# Designing a minibinder against a Mycobacteriaceae EAL domain-containing protein

Target, an EAL domain-containing protein from Mycobacteriaceae: MDLRQAIERDELSLVYQPKFDAHTTAVVGVEALLRWRHLDRGLLRPADFLPLVREHGLMEQATGLVVNMALDDALRWYAAGSEVPVAVNLFAPLLSDLNLPDHLCQALDDRGLPPSALAVEITEDLFVDNMADTRTVLTGLLDRGISIALDDFGTGYSALTYLSDLPVDEIKLDHDFIARVTVDDRAALVVRTIIDLAHQLGFGIVAEGIESAESAAQLRDFGCDVLQGFFLSPPLQASEVLGVVSAGARATF

Starting binder: MSRYQRNLFRFLKRRLRGIKRMLNAYRRLVRVIRDHDRLGDGPSAEQEAEYDRKLQAAADELYAAMAYFRENGKDGDVEISEEDAADDAADE

Computed backbone of the complex, before any changes:
Amino acid sequence: MDLRQAIERDELSLVYQPKFDAHTTAVVGVEALLRWRHLDRGLLRPADFLPLVREHGLMEQATGLVVNMALDDALRWYAAGSEVPVAVNLFAPLLSDLNLPDHLCQALDDRGLPPSALAVEITEDLFVDNMADTRTVLTGLLDRGISIALDDFGTGYSALTYLSDLPVDEIKLDHDFIARVTVDDRAALVVRTIIDLAHQLGFGIVAEGIESAESAAQLRDFGCDVLQGFFLSPPLQASEVLGVVSAGARATF
Amino acid sequence: MSRYQRNLFRFLKRRLRGIKRMLNAYRRLVRVIRDHDRLGDGPSAEQEAEYDRKLQAAADELYAAMAYFRENGKDGDVEISEEDAADDAADE
């Protein structure tokens, strides 16, 4: 497996999963999801190859490519009259790079895009290794108008101990929290409680992994702000995004 | 210390205290979940009932902490006028 050649040979591509306002059902943005078209293994997802990217020290190069591809697609959407923000996933090496906020703003400026065109998503485990540098980078992004979501918010606890000063705008509840919300009163109690806590602390809440109209409606009733999941829309090709912005979610919730 | 600085300090202390209470209550909720998960497959009916009681109690404590924060720790009404800022500078 030659990951450096994949980066150089355009074997990497993005698909985009829409996020929907839980109350208006409007598209509020998309998440960029990396795909690798491997010559021998077919289409690979991040879980299949990101450990190797990290092991070989290629996270900065791969993320730079993702940002450029995502902003090129966002530029096309904005030029067509649809201001669709794109969220990209950031990983540990980049959250120690104090120059990252300036680099992302330069990439936006080079395309004539406002900072609101880009959001970043980070995972809870990134706070374990270097909280001070991570906090500085994230605060730098927020100060420049780039939105931040904490992704894969689960029962892991490290980021939660720092929630009081967490420099993010949103918290994303992962599929495992959402999966049983309509059939398990314990799951519903936990999810409702977390949504209320997040709002008390000034965070928005995104629920991902929505599988049914029932769970979408219940999360809206609990006060969830944004919904994402295959029931609402699968990941889309860049060319399909504008059609979904016009039509809204696949199913009513 | 100026009046503005003193008011800001009191606000930050109340806000921090309220946030710490909410986070401590949340940590307890998470601990209840973790302790139940450690039982693995096949908890007894008694263990399931105890989990339900502990989970509800932890959630109730978290909502009590949130209510305290709404009453005591969310006040963002530290007013900073141009005149107050000028007065503070003159006092220094």
């Amino acid at each position: 497996m030659d990951l450096r050649q994949a980066i150089e040979r355009d074997e990497l591509s993005l698909v985009y999963q829409p996020k929907f306002d839980a109350h208006t059902t409007a598209v509020v943005g998309v998440e960029a999801l990396l795909r690798w078209r491997h010559l021998d293994r077919g289409l690979l997802r991040p879980a299949d190859f990101l450990p190797l990217v990290r092991e070989h020290g290629l996270m900065e190069q791969a993320t730079g490519l993702v940002v450029n591809m995502a902003l090129d697609d966002a530029l096309r959407w904005y030029a067509a009259g649809s201001e669709v923000p794109v969220a990209v996933n950031l990983f540990a090496p980049l959250l120690s790079d104090l120059n990252l906020p300036d680099h992302l703003c330069q990439a936006l400026d080079d395309r004539g895009l406002p900072p609101s065109a880009l959001a970043v998503e980070i995972t809870e485990d990134l706070f374990v290794d270097n909280m001070a540098d991570t906090r500085t980078v994230l605060t730098g992004l927020l100060d420049r108008g780039i939105s931040i979501a904490l992704d894969d918010f689960g029962t892991g606890y490290s980021a939660l101990t720092y929630l009081s000063d967490l420099p993010v705008d949103e918290i994303k509840l992962d599929h495992d929290f959402i999966a049983r919300v309509t059939v398990d009163d314990r799951a519903a109690l936990v999810v409702r409680t977390i949504i209320d806590l997040a709002h008390q602390l000034g965070f928005g809440i995104v629920a991902e992994g929505i599988e049914s109209a029932e769970s979408a409606a219940q999360l809206r009733d609990f006060g969830c702000d944004v919904l994402q999941g295959f029931f609402l829309s699968p990941p889309l090709q860049a060319s399909e995004v504008l059609g979904v912005v016009s039509a809204g979610a696949r199913a009513t919730f | 210390m100026s009046r503005y600085q003193r008011n800001l300090f009191r606000f930050l202390k109340r806000r921090l205290r309220g946030i710490k209470r909410m986070l401590n209550a949340y940590r307890r909720l998470v601990r209840v979940i973790r302790d139940h998960d450690r039982l693995g497959d096949g908890p007894s009916a008694e263990q399931e009932a105890e989990y339900d009681r502990k989970l509800q109690a932890a959630a109730d404590e978290l909502y009590a902490a949130m209510a305290y924060f709404r009453e005591n720790g969310k006040d963002g009404d530290v007013e900073i006028s141009e005149e107050d800022a000028a007065d503070d500078a003159a006092d220094e």

All structures and outcomes here are computed predictions, and none has been confirmed by experiment.

## Binder helices 2 and 3

The first variant combines L23I, R27L and D52E, and predicted affinity decreases relative to the starting baseline. In helix 2, I23 keeps target L163 and adds S164, but L27 trades arginine's hydrogen bond to the target T161 backbone for contact with L160. In helix 3, the longer E52 touches target R186 without aspartate's salt bridge. Losing these polar interactions plausibly outweighs the new packing.

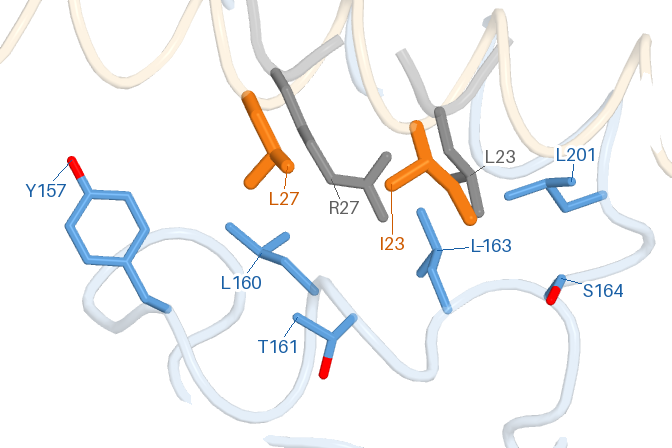
L23I and R27L near target L160, T161, L163 and S164, with old side chains gray, new ones orange and target residues blue. In every panel, a dashed line is a polar contact in that particular model; some don't hold up in repeat predictions, and the text doesn't count them.

With M22E and I33L, predicted binding is sharply reduced. In the baseline's helix 2, M22 rests on target L197 and Q200, and I33 on target V190. The variant has no reliable placement, but a charge beside a hydrophobic leucine is a possible cause.

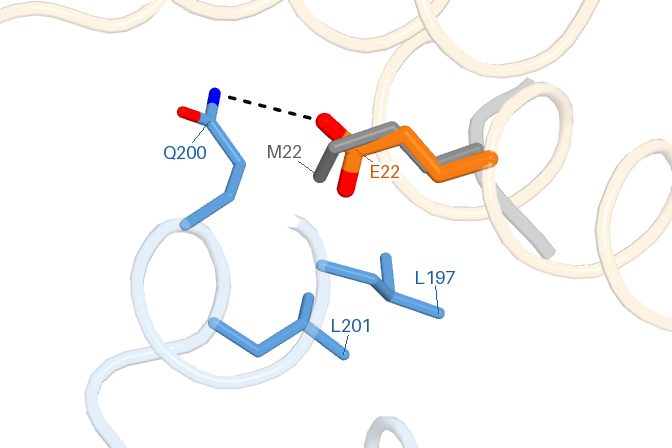
M22E beside target L197, Q200 and L201.

The Y26W, Q56I and A59W variant is predicted to bind far worse. Binder Y26 originally lies against target L160, I194 and L197, while A59 meets target L189 and Q56 grazes it. Two tryptophans may overcrowd this face, though the new arrangement is too uncertain to tell.

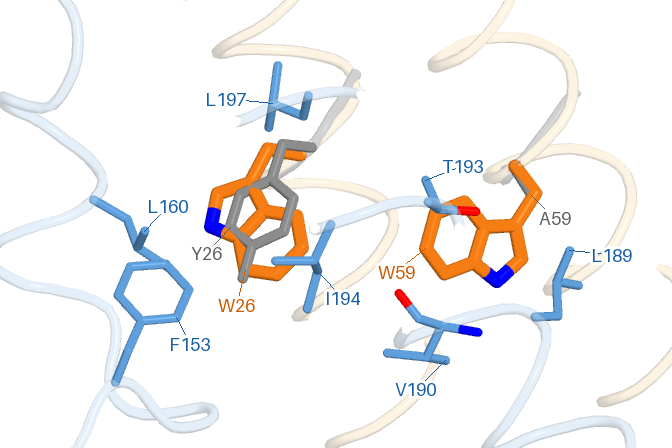
Y26W and A59W overlaid on the baseline pose, with target L160, L189, I194 and L197.

Together, E48Q, A59V and L62W are predicted to destabilize the complex greatly. Neutral glutamine cannot retain E48's salt bridge to target R186. The other replacements add bulk where helix 3 meets target L189, T193 and L197. Either charge or size could matter, and no dependable pose separates them.

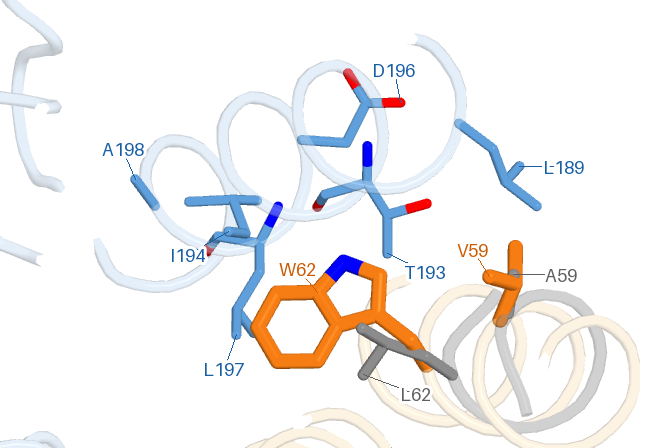
L62W and A59V overlaid on the baseline pose, with target L189, T193 and L197.

M22K, A59M and L62Y lower predicted affinity steeply. Lysine brings charge to a position facing target L197, while methionine and tyrosine enlarge side chains facing target L189 and T193. The docking is unresolved, so a poor fit on this largely nonpolar surface is only an inference.

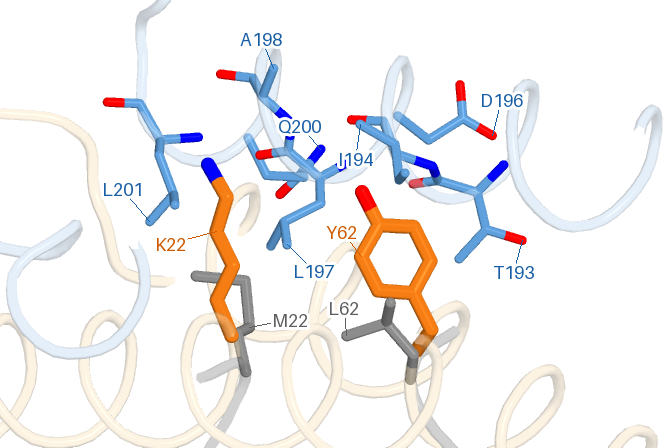
M22K and L62Y overlaid on the baseline pose, with target T193, L197 and Q200.

## The binder's C-terminal region

V78G and A85D leave predicted binding essentially unchanged, and the baseline stays. These positions, in a loop and helix 4, make no persistent target contact before or after, which probably explains their tolerance.

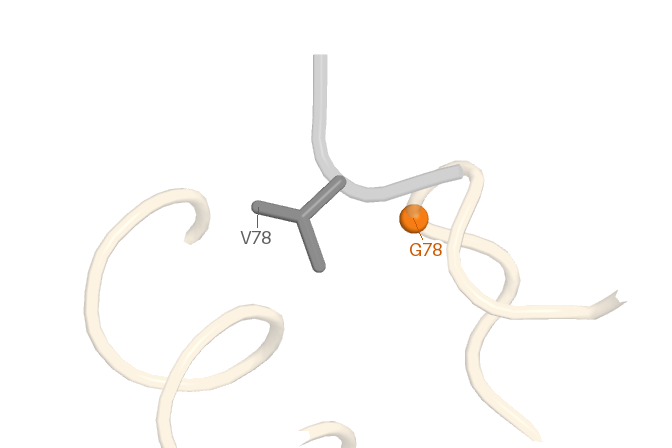
V78G with the old binder overlaid on the new pose and no target residue close enough to draw.

## Around the target helix bearing T193, L197 and Q200

The variant carrying L23F, L29R and M66V is predicted to bind much worse. In the baseline, L23 contacts target L163, L29 brushes target T193, and M66 spans target D196, L197 and Q200. Added bulk, added charge or valine's shorter reach could each contribute, but the variant cannot be placed with confidence.

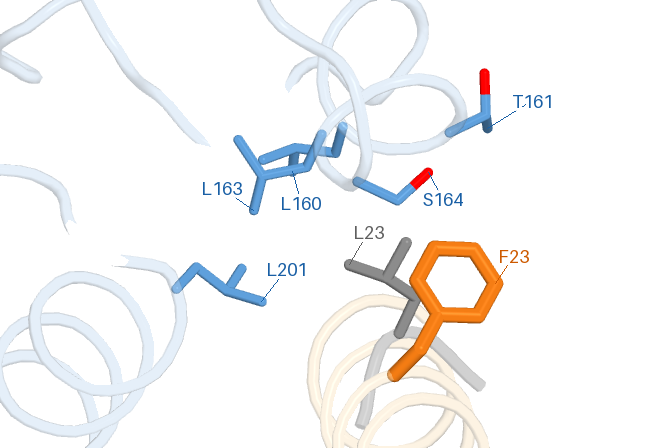
L23F overlaid on the baseline pose, with target L160, L163 and S164.

With I19N, Y26E and L62S, predicted affinity increases greatly, and this variant becomes the baseline. Yet each replaced residue loses contact. Loop residue 19 leaves target S164, E26 keeps only target L197 of tyrosine's partners, and S62 gives up target L197 and merely skims T193.

The binder also shifts. M22 releases target L197 and R27 stops packing against target T161, but helix 1 engages: R3 meets target G154, and Y4 lies against target F153 and hydrogen-bonds to the K172 backbone. The gain probably comes from this repositioning, perhaps allowed by smaller side chains, although no single replacement can be credited.

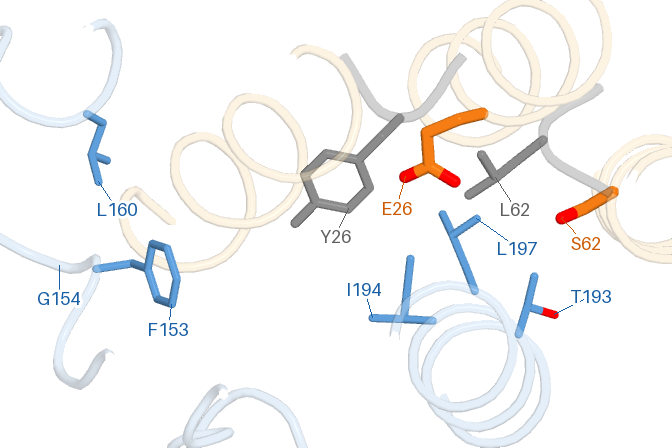
Y26E and L62S with target F153, L160, T193, I194 and L197.

R70N and E92R sharply reduce predicted binding from this new baseline. Binder residue 70, in helix 3, hydrogen-bonds to target Q200 as either arginine or asparagine, and terminal residue 92 has no stable partner in either form. The contacts do not explain the loss.

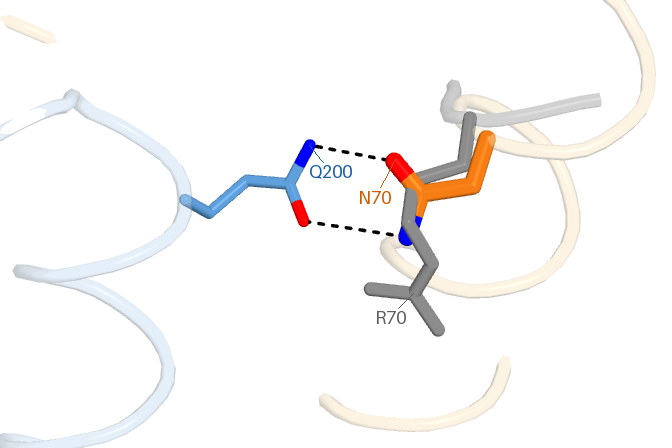
R70N beside target Q200.

## Binder helices 1 and 3

Introducing L8Y, L16E and E92I causes a large drop in predicted affinity. In the baseline's helix 1, L8 nestles against target F153 and F177, and L16 against target L197 and L201. The variant adopts a different pose in which neither position holds the target, and residue 92 remains free. These hydrophobic patches appear to suit leucine better than a bulky phenol or a carboxylate.

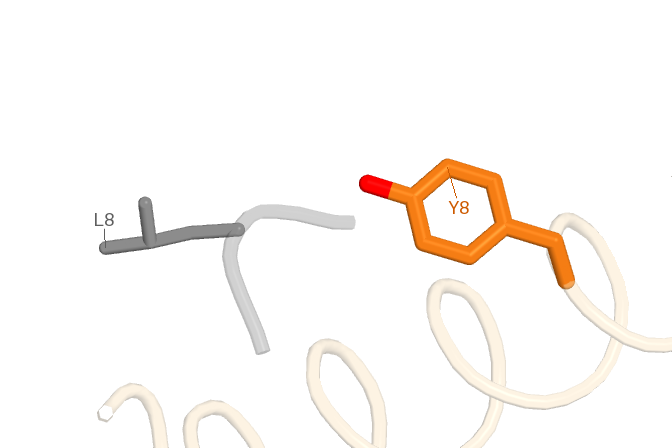
L8Y with the old binder overlaid on the new pose and no target residue within drawing range.

The pair E48D and M66G is predicted to destabilize the complex severely, leaving no trustworthy pose. Aspartate keeps the charge but may fall short of E48's salt bridge partner, target R186. Glycine removes the side chain covering target D196, L197 and Q200, and may also loosen helix 3.

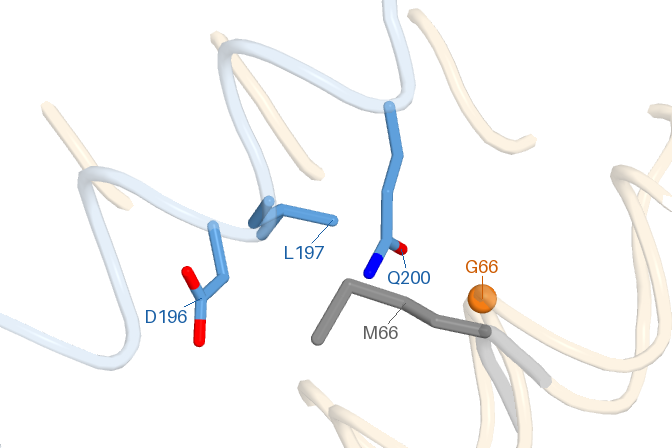
M66G beside target D196, L197 and Q200.

With R3L, L8P and Y63Q, the binder is predicted to bind far worse. Baseline R3 touches target G154, and L8 sits against the target's F153 and F177 rings. Y63 leans on target T193 and D196, hydrogen-bonding to D196 and the R192 backbone. The new geometry is uncertain, but proline likely disrupts helix 1, and glutamine lacks tyrosine's broad packing surface.

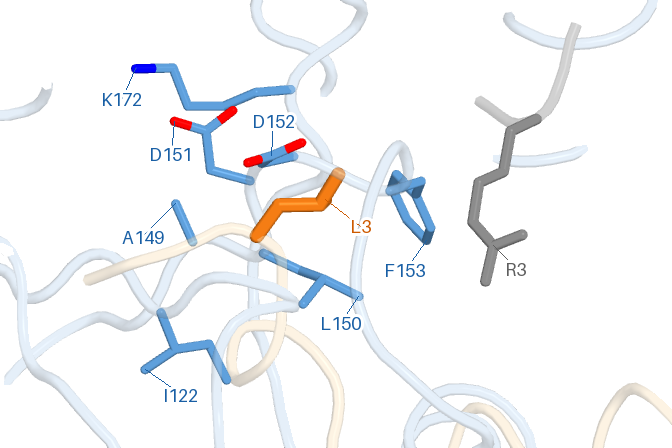
R3L overlaid on the baseline pose, with target D151, D152, F153 and K172.

For L8Q, F9T and E92D, predicted binding is greatly reduced. Q8 abandons target F153 and F177 for a glancing contact with D143, T9 loses target F177 and I194, and residue 92 stays unengaged. The pose shifts, and binder R3 and Y4 lose their hold on target G154, F153 and K172. Binder E26 gains target L160, and L29 gains target T193 and I194, apparently too little to replace helix 1's hydrophobic anchors.

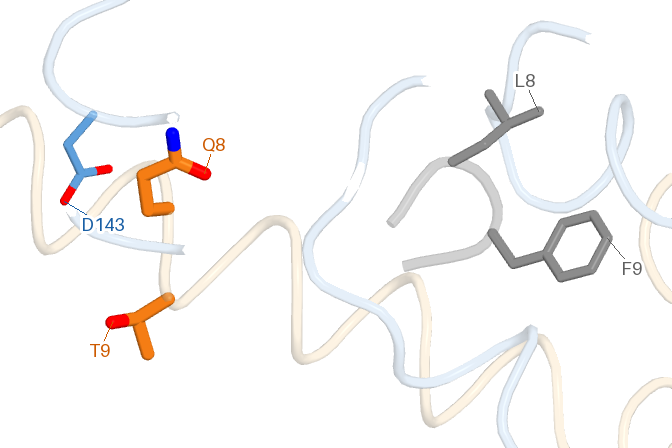
L8Q and F9T with target D143, the old binder overlaid on the new pose.

## Binder positions facing target L197

E26L and S62L improve predicted binding, and both are kept. L26 contacts target L197 as glutamate did, but without a charge, while L62 restores packing against target T193 and L197. A better hydrophobic match is the likely reason. Elsewhere, binder N7 gains a hydrogen bond to the target G154 backbone, while R3 leaves target G154, M22 leaves target Q200, and Y63 loses its bond to the target R192 backbone.

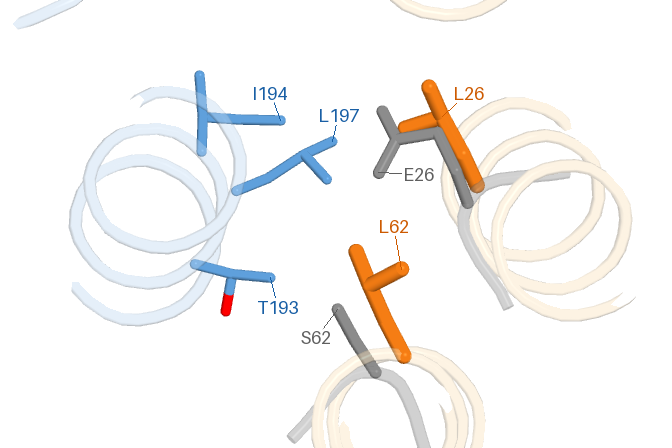
E26L and S62L with target T193, I194 and L197.

## The whole interface

This last variant is the best design overall: MSRYQRNLFRFLKRRLRGNKRMLNALRRLVRVIRDHDRLGDGPSAEQEAEYDRKLQAAADELYAAMAYFRENGKDGDVEISEEDAADDAADE

It is predicted to bind far better than the start, yet differs only by I19N and Y26L. Position 62 is leucine again, so serine there is not needed for the gain.

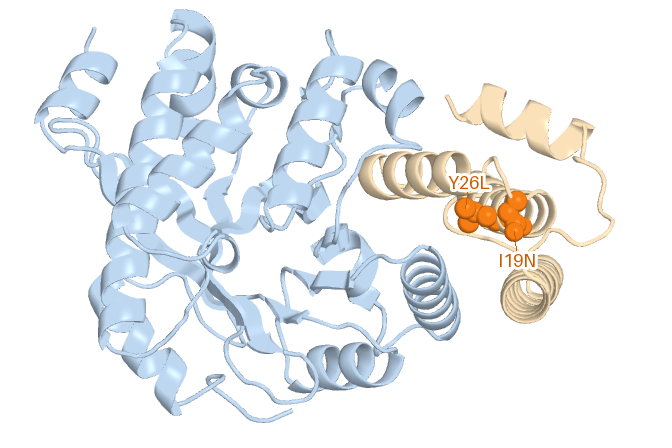
The final complex, with the target pale blue, the binder pale orange, and the I19N and Y26L side chains as orange spheres.

The predictions favor a binder that engages helix 1 alongside helix 3. On helix 1, they favor aromatic or aliphatic side chains: Y4 and L8 against target F153 and F177, F11 against target L150, F153, I171 and F203, and F9, L12 and L16 along target I194, L197 and L201. Polar N7 and R15 add hydrogen bonds to the target backbone. Several of these positions are never varied, so their support comes from modelled contacts alone.

On helices 2 and 3, the favored pattern is leucine at 26 and 62 against target L197, acidic E48 and D52 paired with target R186, and Y63, M66 and R70 along the target's T193 to Q200 stretch. Because replacements come in groups, the cautions are tentative: avoid polar residues or proline at binder positions 8, 9 and 16, charge at 22, large side chains at 26, 59 and 62, and shortening at 66.